A glutamate in a loop, flanked by another glutamate and a leucine, marks a site where charged and greasy surfaces meet on a thioredoxin domain-containing protein from Enterococcaceae. Here a 78-residue helical minibinder is mutated against that site. Every structure and binding verdict below comes from computation, and none from experiment.

The target: MKVTLGGEAVTLVGNDLKVGDKAPDFSLNNLNNEPVQLANLLTQPVLLNVVPDIETGVCQLQTKRFNQEANKITEAKLVTISKNSREEQQNWCAGEGIDMEMLHDPELFFGREYGILIEELGIFARSIFIIDTDGKIAYVQIVPEIKQEPDYDEALTALKELINS

The starting binder: QRRRDDEQLRPRFRLAARLIRRIRPRDPDLAAEFQRLYQEARRSNDPRLIRRLLRMIYYYFMDNDDDDDRRRRRRRRR

Backbone model:
Amino acid sequence: MKVTLGGEAVTLVGNDLKVGDKAPDFSLNNLNNEPVQLANLLTQPVLLNVVPDIETGVCQLQTKRFNQEANKITEAKLVTISKNSREEQQNWCAGEGIDMEMLHDPELFFGREYGILIEELGIFARSIFIIDTDGKIAYVQIVPEIKQEPDYDEALTALKELINS
Amino acid sequence: QRRRDDEQLRPRFRLAARLIRRIRPRDPDLAAEFQRLYQEARRSNDPRLIRRLLRMIYYYFMDNDDDDDRRRRRRRRR
């Protein structure tokens, strides 16, 4: 629950999700203005790559890394979620060759339901969630300092273990 | 209501003030500009002004990290 920006504490609001909890539902639009519901993704395990703002360098590194993994892993669905508008996400994806599913949450409902909304900034804490096909949280990483990248290997190991279970 | 709105804004002003203090030794001119914007936002109690200031400060920290590895990675990935 403790997250910092440049070493200064920020406030996370919303549910405190733990491994084993039922993942909160969502319906978020993709780049084609089509609603994507969590329940419809759960034919496979789902990794949610949550970034504070796609237009910053660390968020771009995070998303590029998971886009590379999404091209390799066919037994799971990897999606990126941010509060950024569809236009902001489209502009970035076009410039970087990103073909990963991108969902946006301009109303911040996903951020509140997943307990990673930063009250002061109106952005999300950097995080990774993995949800199994039963709709339960299988892995959670909330990065404690917004400026830092997540532990990619820990998350991907958890995903691969879930795929092979 | 207005009292609840003022309580919602207090954490934003508190965070901004603390972050501006961290910026001041590194970039006193920028800190002075952020301080001026802070005072304008505080006088008006405008949630959009304080949110905009916080976003400017956020981008400063994301772009001006003292970690050489982050600066090198950003330059290599442009």
């Amino acid at each position: 629950m403790k997250v910092t920006l440049g070493g200064e504490a920020v406030t996370l609001v919303g549910n405190d999700l733990k491994v084993g909890d039922k993942a909160p539902d969502f319906s978020l639009n993709n780049l084609n203005n089509e609603p994507v519901q969590l329940a419809n993704l759960l034919t496979q395990p789902v990794l949610l790559n949550v970034v504070p703002d796609i237009e910053t360098g660390v968020c771009q590194l995070q998303t590029k890394r998971f886009n590379q993994e999404a091209n390799k892993i066919t037994e799971a669905k990897l999606v990126t979620i941010s509060k950024n508008s569809r236009e902001e996400q489209q502009n970035w994806c076009a410039g970087e060759g990103i073909d990963m599913e991108m969902l946006h949450d301009p109303e911040l409902f996903f951020g509140r339901e997943y307990g990673i909304l930063i009250e002061e900034l109106g952005i999300f804490a950097r995080s990774i969630f993995i949800i199994d096909t039963d709709g339960k949280i299988a892995y959670v990483q909330i990065v404690p300092e917004i400026k830092q990248e997540p532990d990619y290997d820990e998350a991907l190991t958890a995903l691969k273990e879930l795929i092979n279970s | 209501q207005r009292r609840r709105d003022d309580e919602q804004l207090r954490p934003r002003f508190r965070l901004a003030a603390r972050l501006i203090r961290r910026i001041r030794p590194r970039d006193p001119d920028l800190a002075a500009e952020f301080q001026r914007l802070y005072q304008e936002a505080r006088r008006s109690n405008d949630p959009r002004l304080i949110r905009r200031l916080l976003r400017m400060i956020y981008y400063y920290f994301m772009d001006n990290d003292d970690d050489d590895d982050r600066r090198r990675r950003r330059r290599r990935r442009r």

That glutamate is the target's E120. The binder's first helix runs past it and along the target's L5 to V10 stretch, while the third helix faces the target's D53, T56 and L121. Each candidate is made from the incumbent, the best design so far, and compared with it.

What does L15N+R70K do? It is predicted to be harmful. In the first helix, L15 rests against the target's V10 and E120. Asparagine hydrogen-bonds to E120 but gives up V10, and the binder shifts, loosening its contact with the target's E8. Since position 70 makes no lasting contact, the lost leucine is the likelier cause.

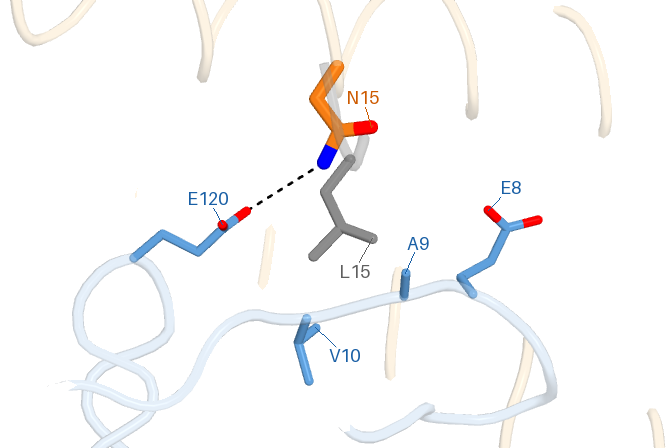
L15N near the target's E8, A9, V10 and E120, with the old side chain gray, the new one orange and target residues blue. These views use one predicted model apiece and draw its polar contacts as dashes; the text goes by what most predictions agree on, which may be fewer bonds.

How does R22Y+R77Y fare? Predicted affinity decreases. R22, in the first helix, forms a salt bridge with the target's E8, lies against G7 and hydrogen-bonds to the G6 backbone. Tyrosine has no charge to offer and only grazes G6. Position 77, in the fourth helix, stays off the interface.

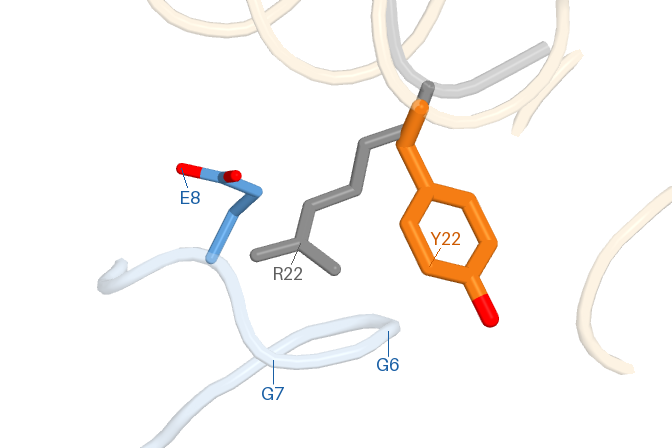
R22Y beside the target's G6, G7 and E8.

And R22Y+R77M? This also scores below the incumbent. Neither new side chain holds a contact with the target. With the same result from different residues at 77, losing R22 looks like the shared problem.

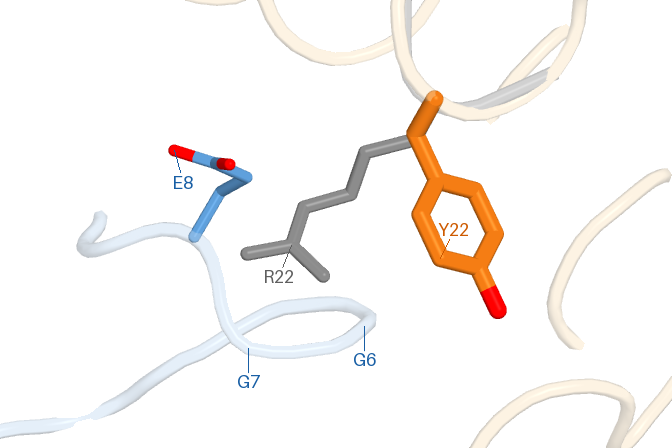
R22Y in this candidate, with the target's G6, G7 and E8.

Does L54M matter? Predicted binding is essentially unchanged, and the incumbent stays. Leucine and methionine both lean on the target's L121 from the third helix, suggesting that either moderately sized hydrophobic side chain serves.

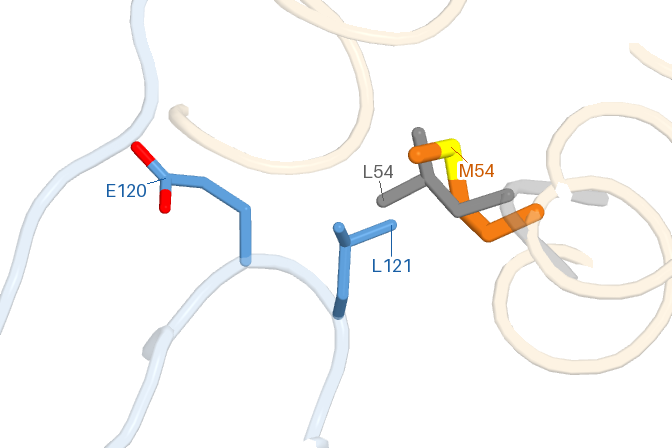
L54M next to the target's E120 and L121.

What about L19K+R51D? By the model, this candidate is far less likely to bind. It cannot be placed reliably, so there are no new contacts to inspect. The original L19 nestles against the target's L5 and E8, whereas R51 has no regular partner. Burying a charge beside L5 is a plausible cost.

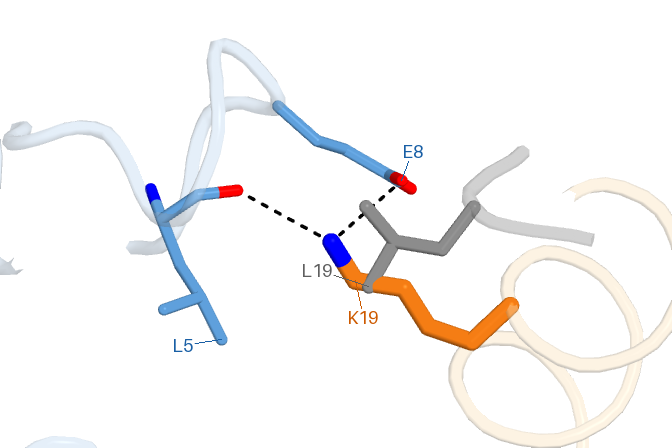
L19K with the target's L5 and E8.

Where does R51K+R55D+M62F+R70E land? It scores about level and is not kept. M62 touches the target's T56, V58 and K147; phenylalanine keeps T56 and reaches the hydrophobic L5, P52, I123 and I146. R55D removes a positive charge near the target's K83, while positions 51 and 70 remain unengaged. The binder also shifts, and its Y58 trades packing against the target's L5 and T56 for hydrogen bonds to D53 and K83. Gains and losses may cancel.

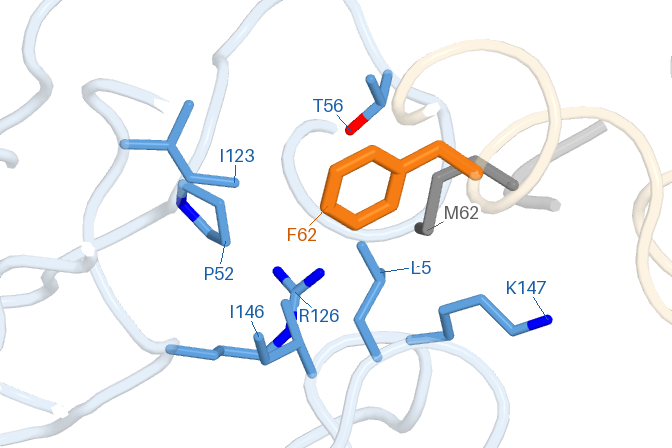
M62F among the target's L5, P52, T56, I123 and I146.

What comes of L54Y+R55Q+M62N+R70W? Predicted binding is sharply reduced, and the model finds no trustworthy arrangement. A bulky tyrosine may crowd the target's L121, and polar asparagine may be a poor substitute for methionine near the target's T56 and V58. No single mutation can be blamed.

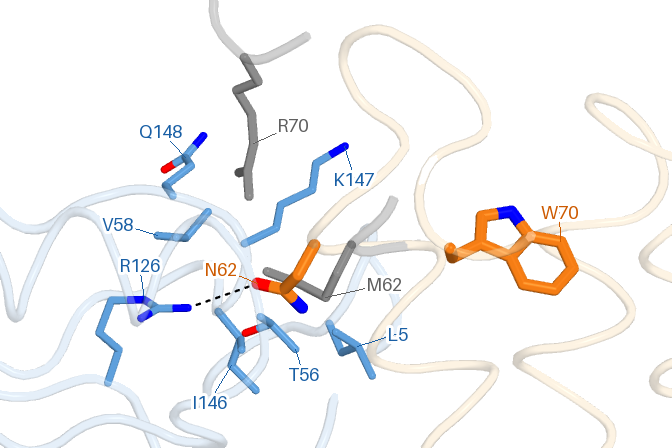
M62N and R70W, with target residues including T56, V58, I146 and K147.

How about R3E+R55S+Y59F+D65G? The set is predicted to be harmless, but does not displace the incumbent. Without its hydroxyl, residue 59 loses the target's D53 and retains T56. Glycine at 65 gives up a salt bridge to the target's K147, and the new residues at 3 and 55 find no partner. Those polar links appear dispensable, though removing R55's repulsion could mask a cost.

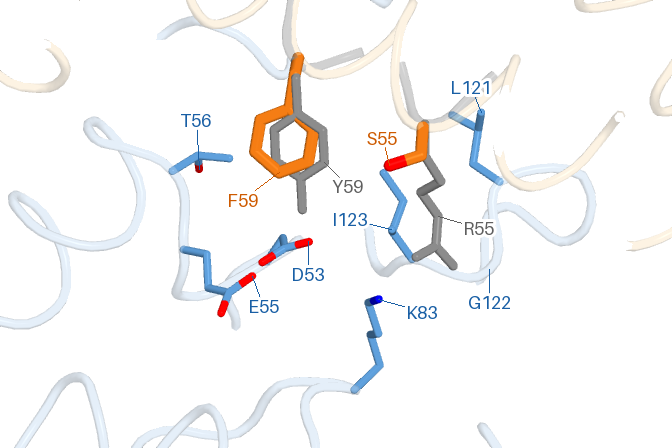
Y59F and R55S near the target's D53, T56 and K83.

What happens with Y58W+M62I? Predicted affinity decreases. Tryptophan keeps tyrosine's contacts with the target's L5, T56 and I123, drops D53 and adds P52 and I146. Isoleucine at 62 retains only T56, losing the target's V58 and K147. The shorter reach at 62 or the extra bulk at 58 could be responsible.

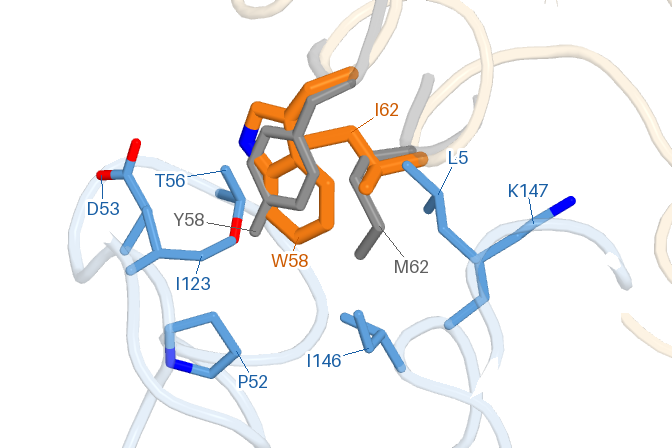
Y58W and M62I facing the target's L5, P52, D53, T56 and I146.

How does R12N+L54K+R55H+D65V compare? It scores far below the incumbent. N12 still meets the target's E120, K54 hydrogen-bonds to that residue's backbone, and H55 bonds to the target's K83. V65 replaces the salt bridge to the target's K147 with a backbone hydrogen bond. These contacts do not readily explain so large a drop. A charge against the target's L121 may contribute, as may lost packing at G6 and G7.

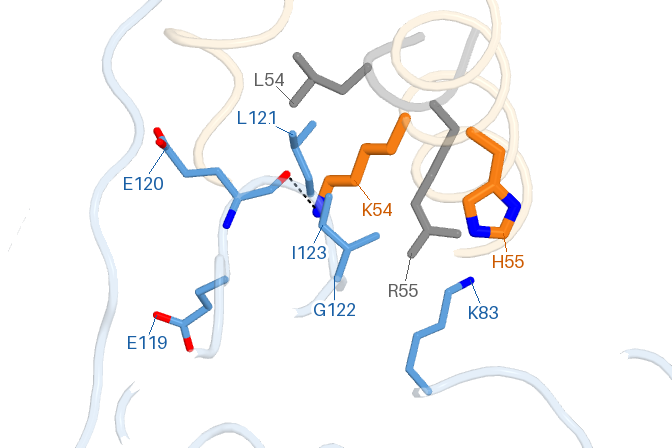
L54K and R55H with the target's K83, E120 and L121.

Does R77A make a difference? It is predicted to be harmless, and the starting design remains the incumbent. Neither side chain engages the target, which supports attributing the earlier paired losses to R22Y.

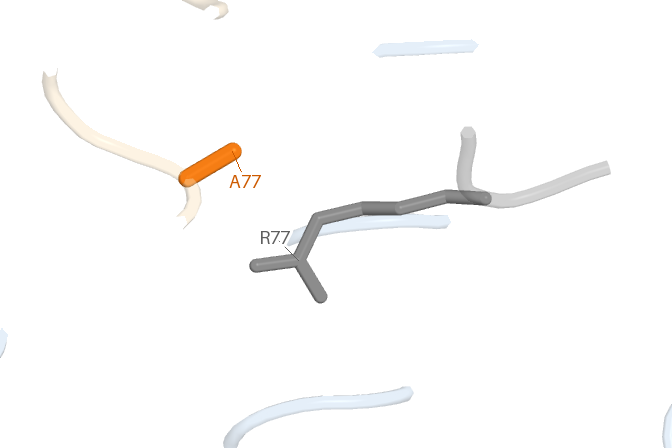
R77A, with the old binder laid onto the new pose and no target residue near enough to draw.

What does P11R do? Predicted binding is improved, making this the new incumbent. Proline simply rests against the target's E120, while arginine forms a salt bridge with E119. Nearby, the binder's Q8 now touches E119 and its R12 bonds to the E120 backbone. A positive charge suits this acidic loop, and removing proline may also steady the first helix.

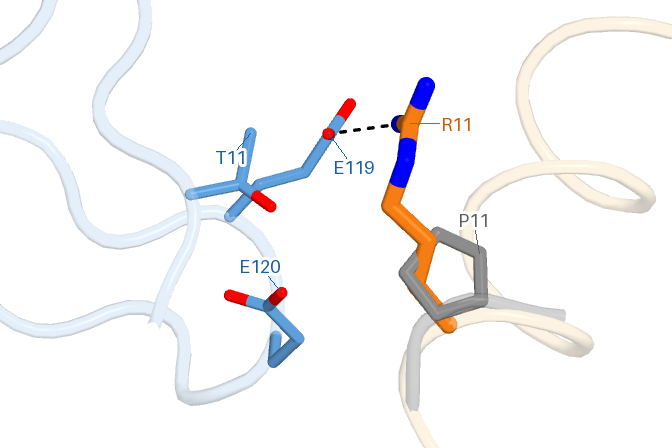
P11R near the target's T11, E119 and E120.

With R11 in place, how does L19F+A32G+Y58V+M62F fare? Predicted affinity increases, and all four mutations carry forward. F19 keeps the target's L5 and E8 and extends to L121. The small valine at 58 leaves tyrosine's partners and also meets L121. F62 gives up the target's V58 but adds L5 and P52, while position 32 stays out of contact. M62F brought no net gain in a candidate that kept Y58, so shrinking 58 may help the ring settle, although nothing isolates that effect.

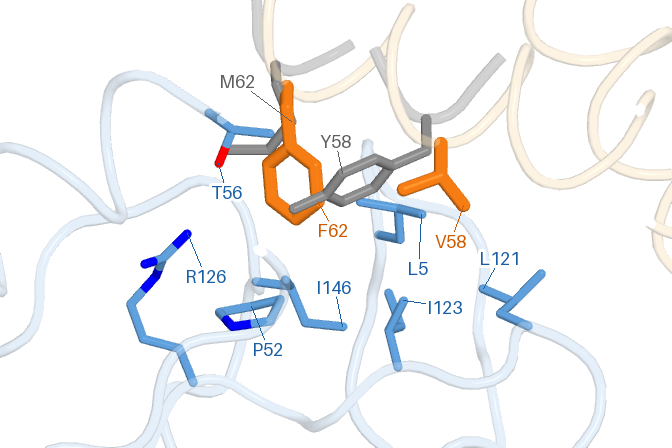
M62F and Y58V among the target's L5, P52, T56, L121 and I146.

What about Q8L+R51K? The pair is predicted to be helpful and joins the incumbent. The binder's Q8 hydrogen-bonds to the target's E119; leucine instead lies against both E119 and E120, presumably along their nonpolar stems. Position 51 has no stable contact either way, making leucine the likelier contributor.

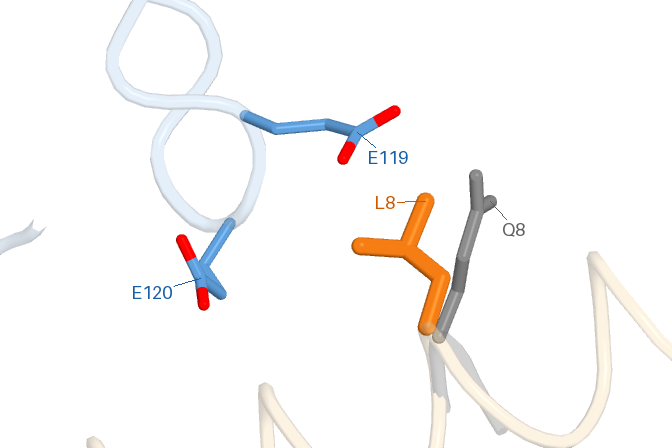
Q8L beside the target's E119 and E120.

Where does L8A+R22A land? It scores below the incumbent and is dropped. Alanine at 8 no longer reaches the target's E119 and E120. Alanine at 22 still touches the target's E8, but loses the salt bridge and a hydrogen bond to the G7 backbone. Both truncations could contribute.

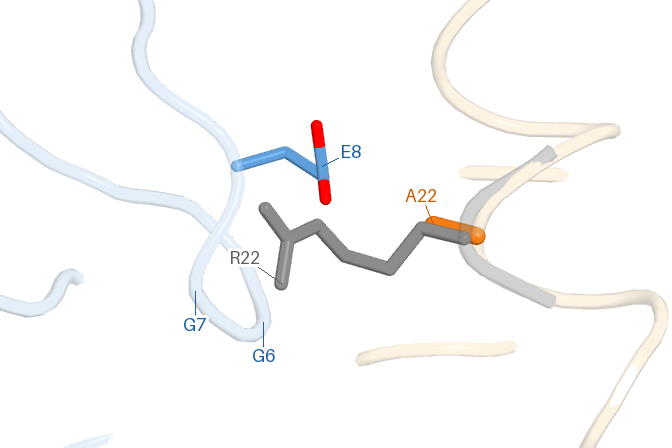
R22A with the target's G6, G7 and E8.

What comes of R11W+F19K? The model rates it far less likely to bind and cannot settle on a placement, so the incumbent stands. Tryptophan cannot reproduce R11's salt bridges, by now to both E119 and E120 of the target. Lysine puts a charge where phenylalanine meets the target's L5 and L121. Both candidates with K19 fare very poorly, which casts suspicion on it, though neither tests it alone.

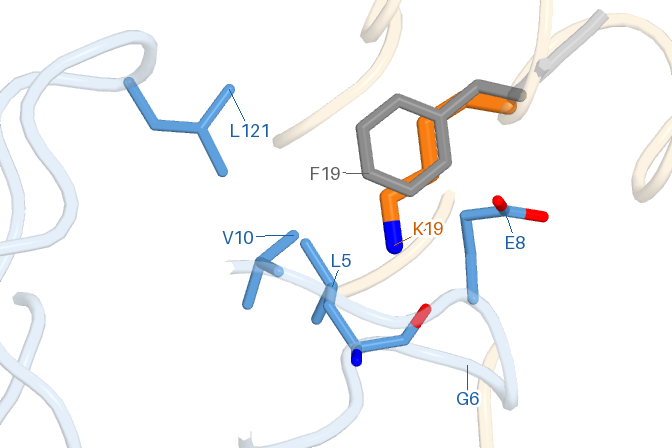
F19K, laid onto the earlier design's pose, near the target's L5, E8, V10 and L121.

The best design overall is Q8L+P11R+L19F+A32G+R51K+Y58V+M62F. It scores far above the start, with a confidently predicted interface.

Its sequence: QRRRDDELLRRRFRLAARFIRRIRPRDPDLAGEFQRLYQEARRSNDPRLIKRLLRMIVYYFFDNDDDDDRRRRRRRRR

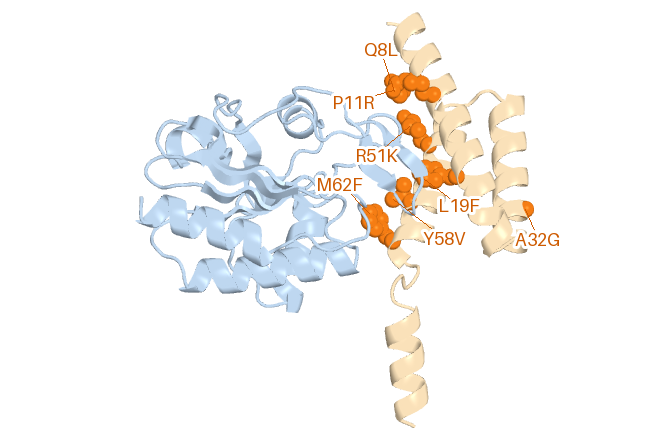
The final complex, with the target pale blue, the binder pale orange and side chains that differ from the start as orange spheres.

The predictions favor a hydrophobic center bordered by arginines. On the binder's first helix, that means R11 facing the target's E119 and E120, supported by leucine at 8 and arginine at 12, with R18 and R22 pairing with the target's E8 and bonding to nearby backbone. In the center, the binder's L15, F19, L54 and V58 gather around the target's L121, and methionine also serves at 54. Phenylalanine at 62, favored in combination with F19 and the small residue at 58, covers the target's L5, P52, T56 and I146.

The predictions argue against replacing R22, putting a polar residue at 15 or 62, or putting lysine at 19 or 54, though each warning comes from combined mutations. They are tolerant at the binder's position 77 and appear not to need its Y59 hydroxyl or D65 salt bridge. Extra hydrogen bonds are no guarantee of better predicted binding when they come at the expense of a hydrophobic side chain.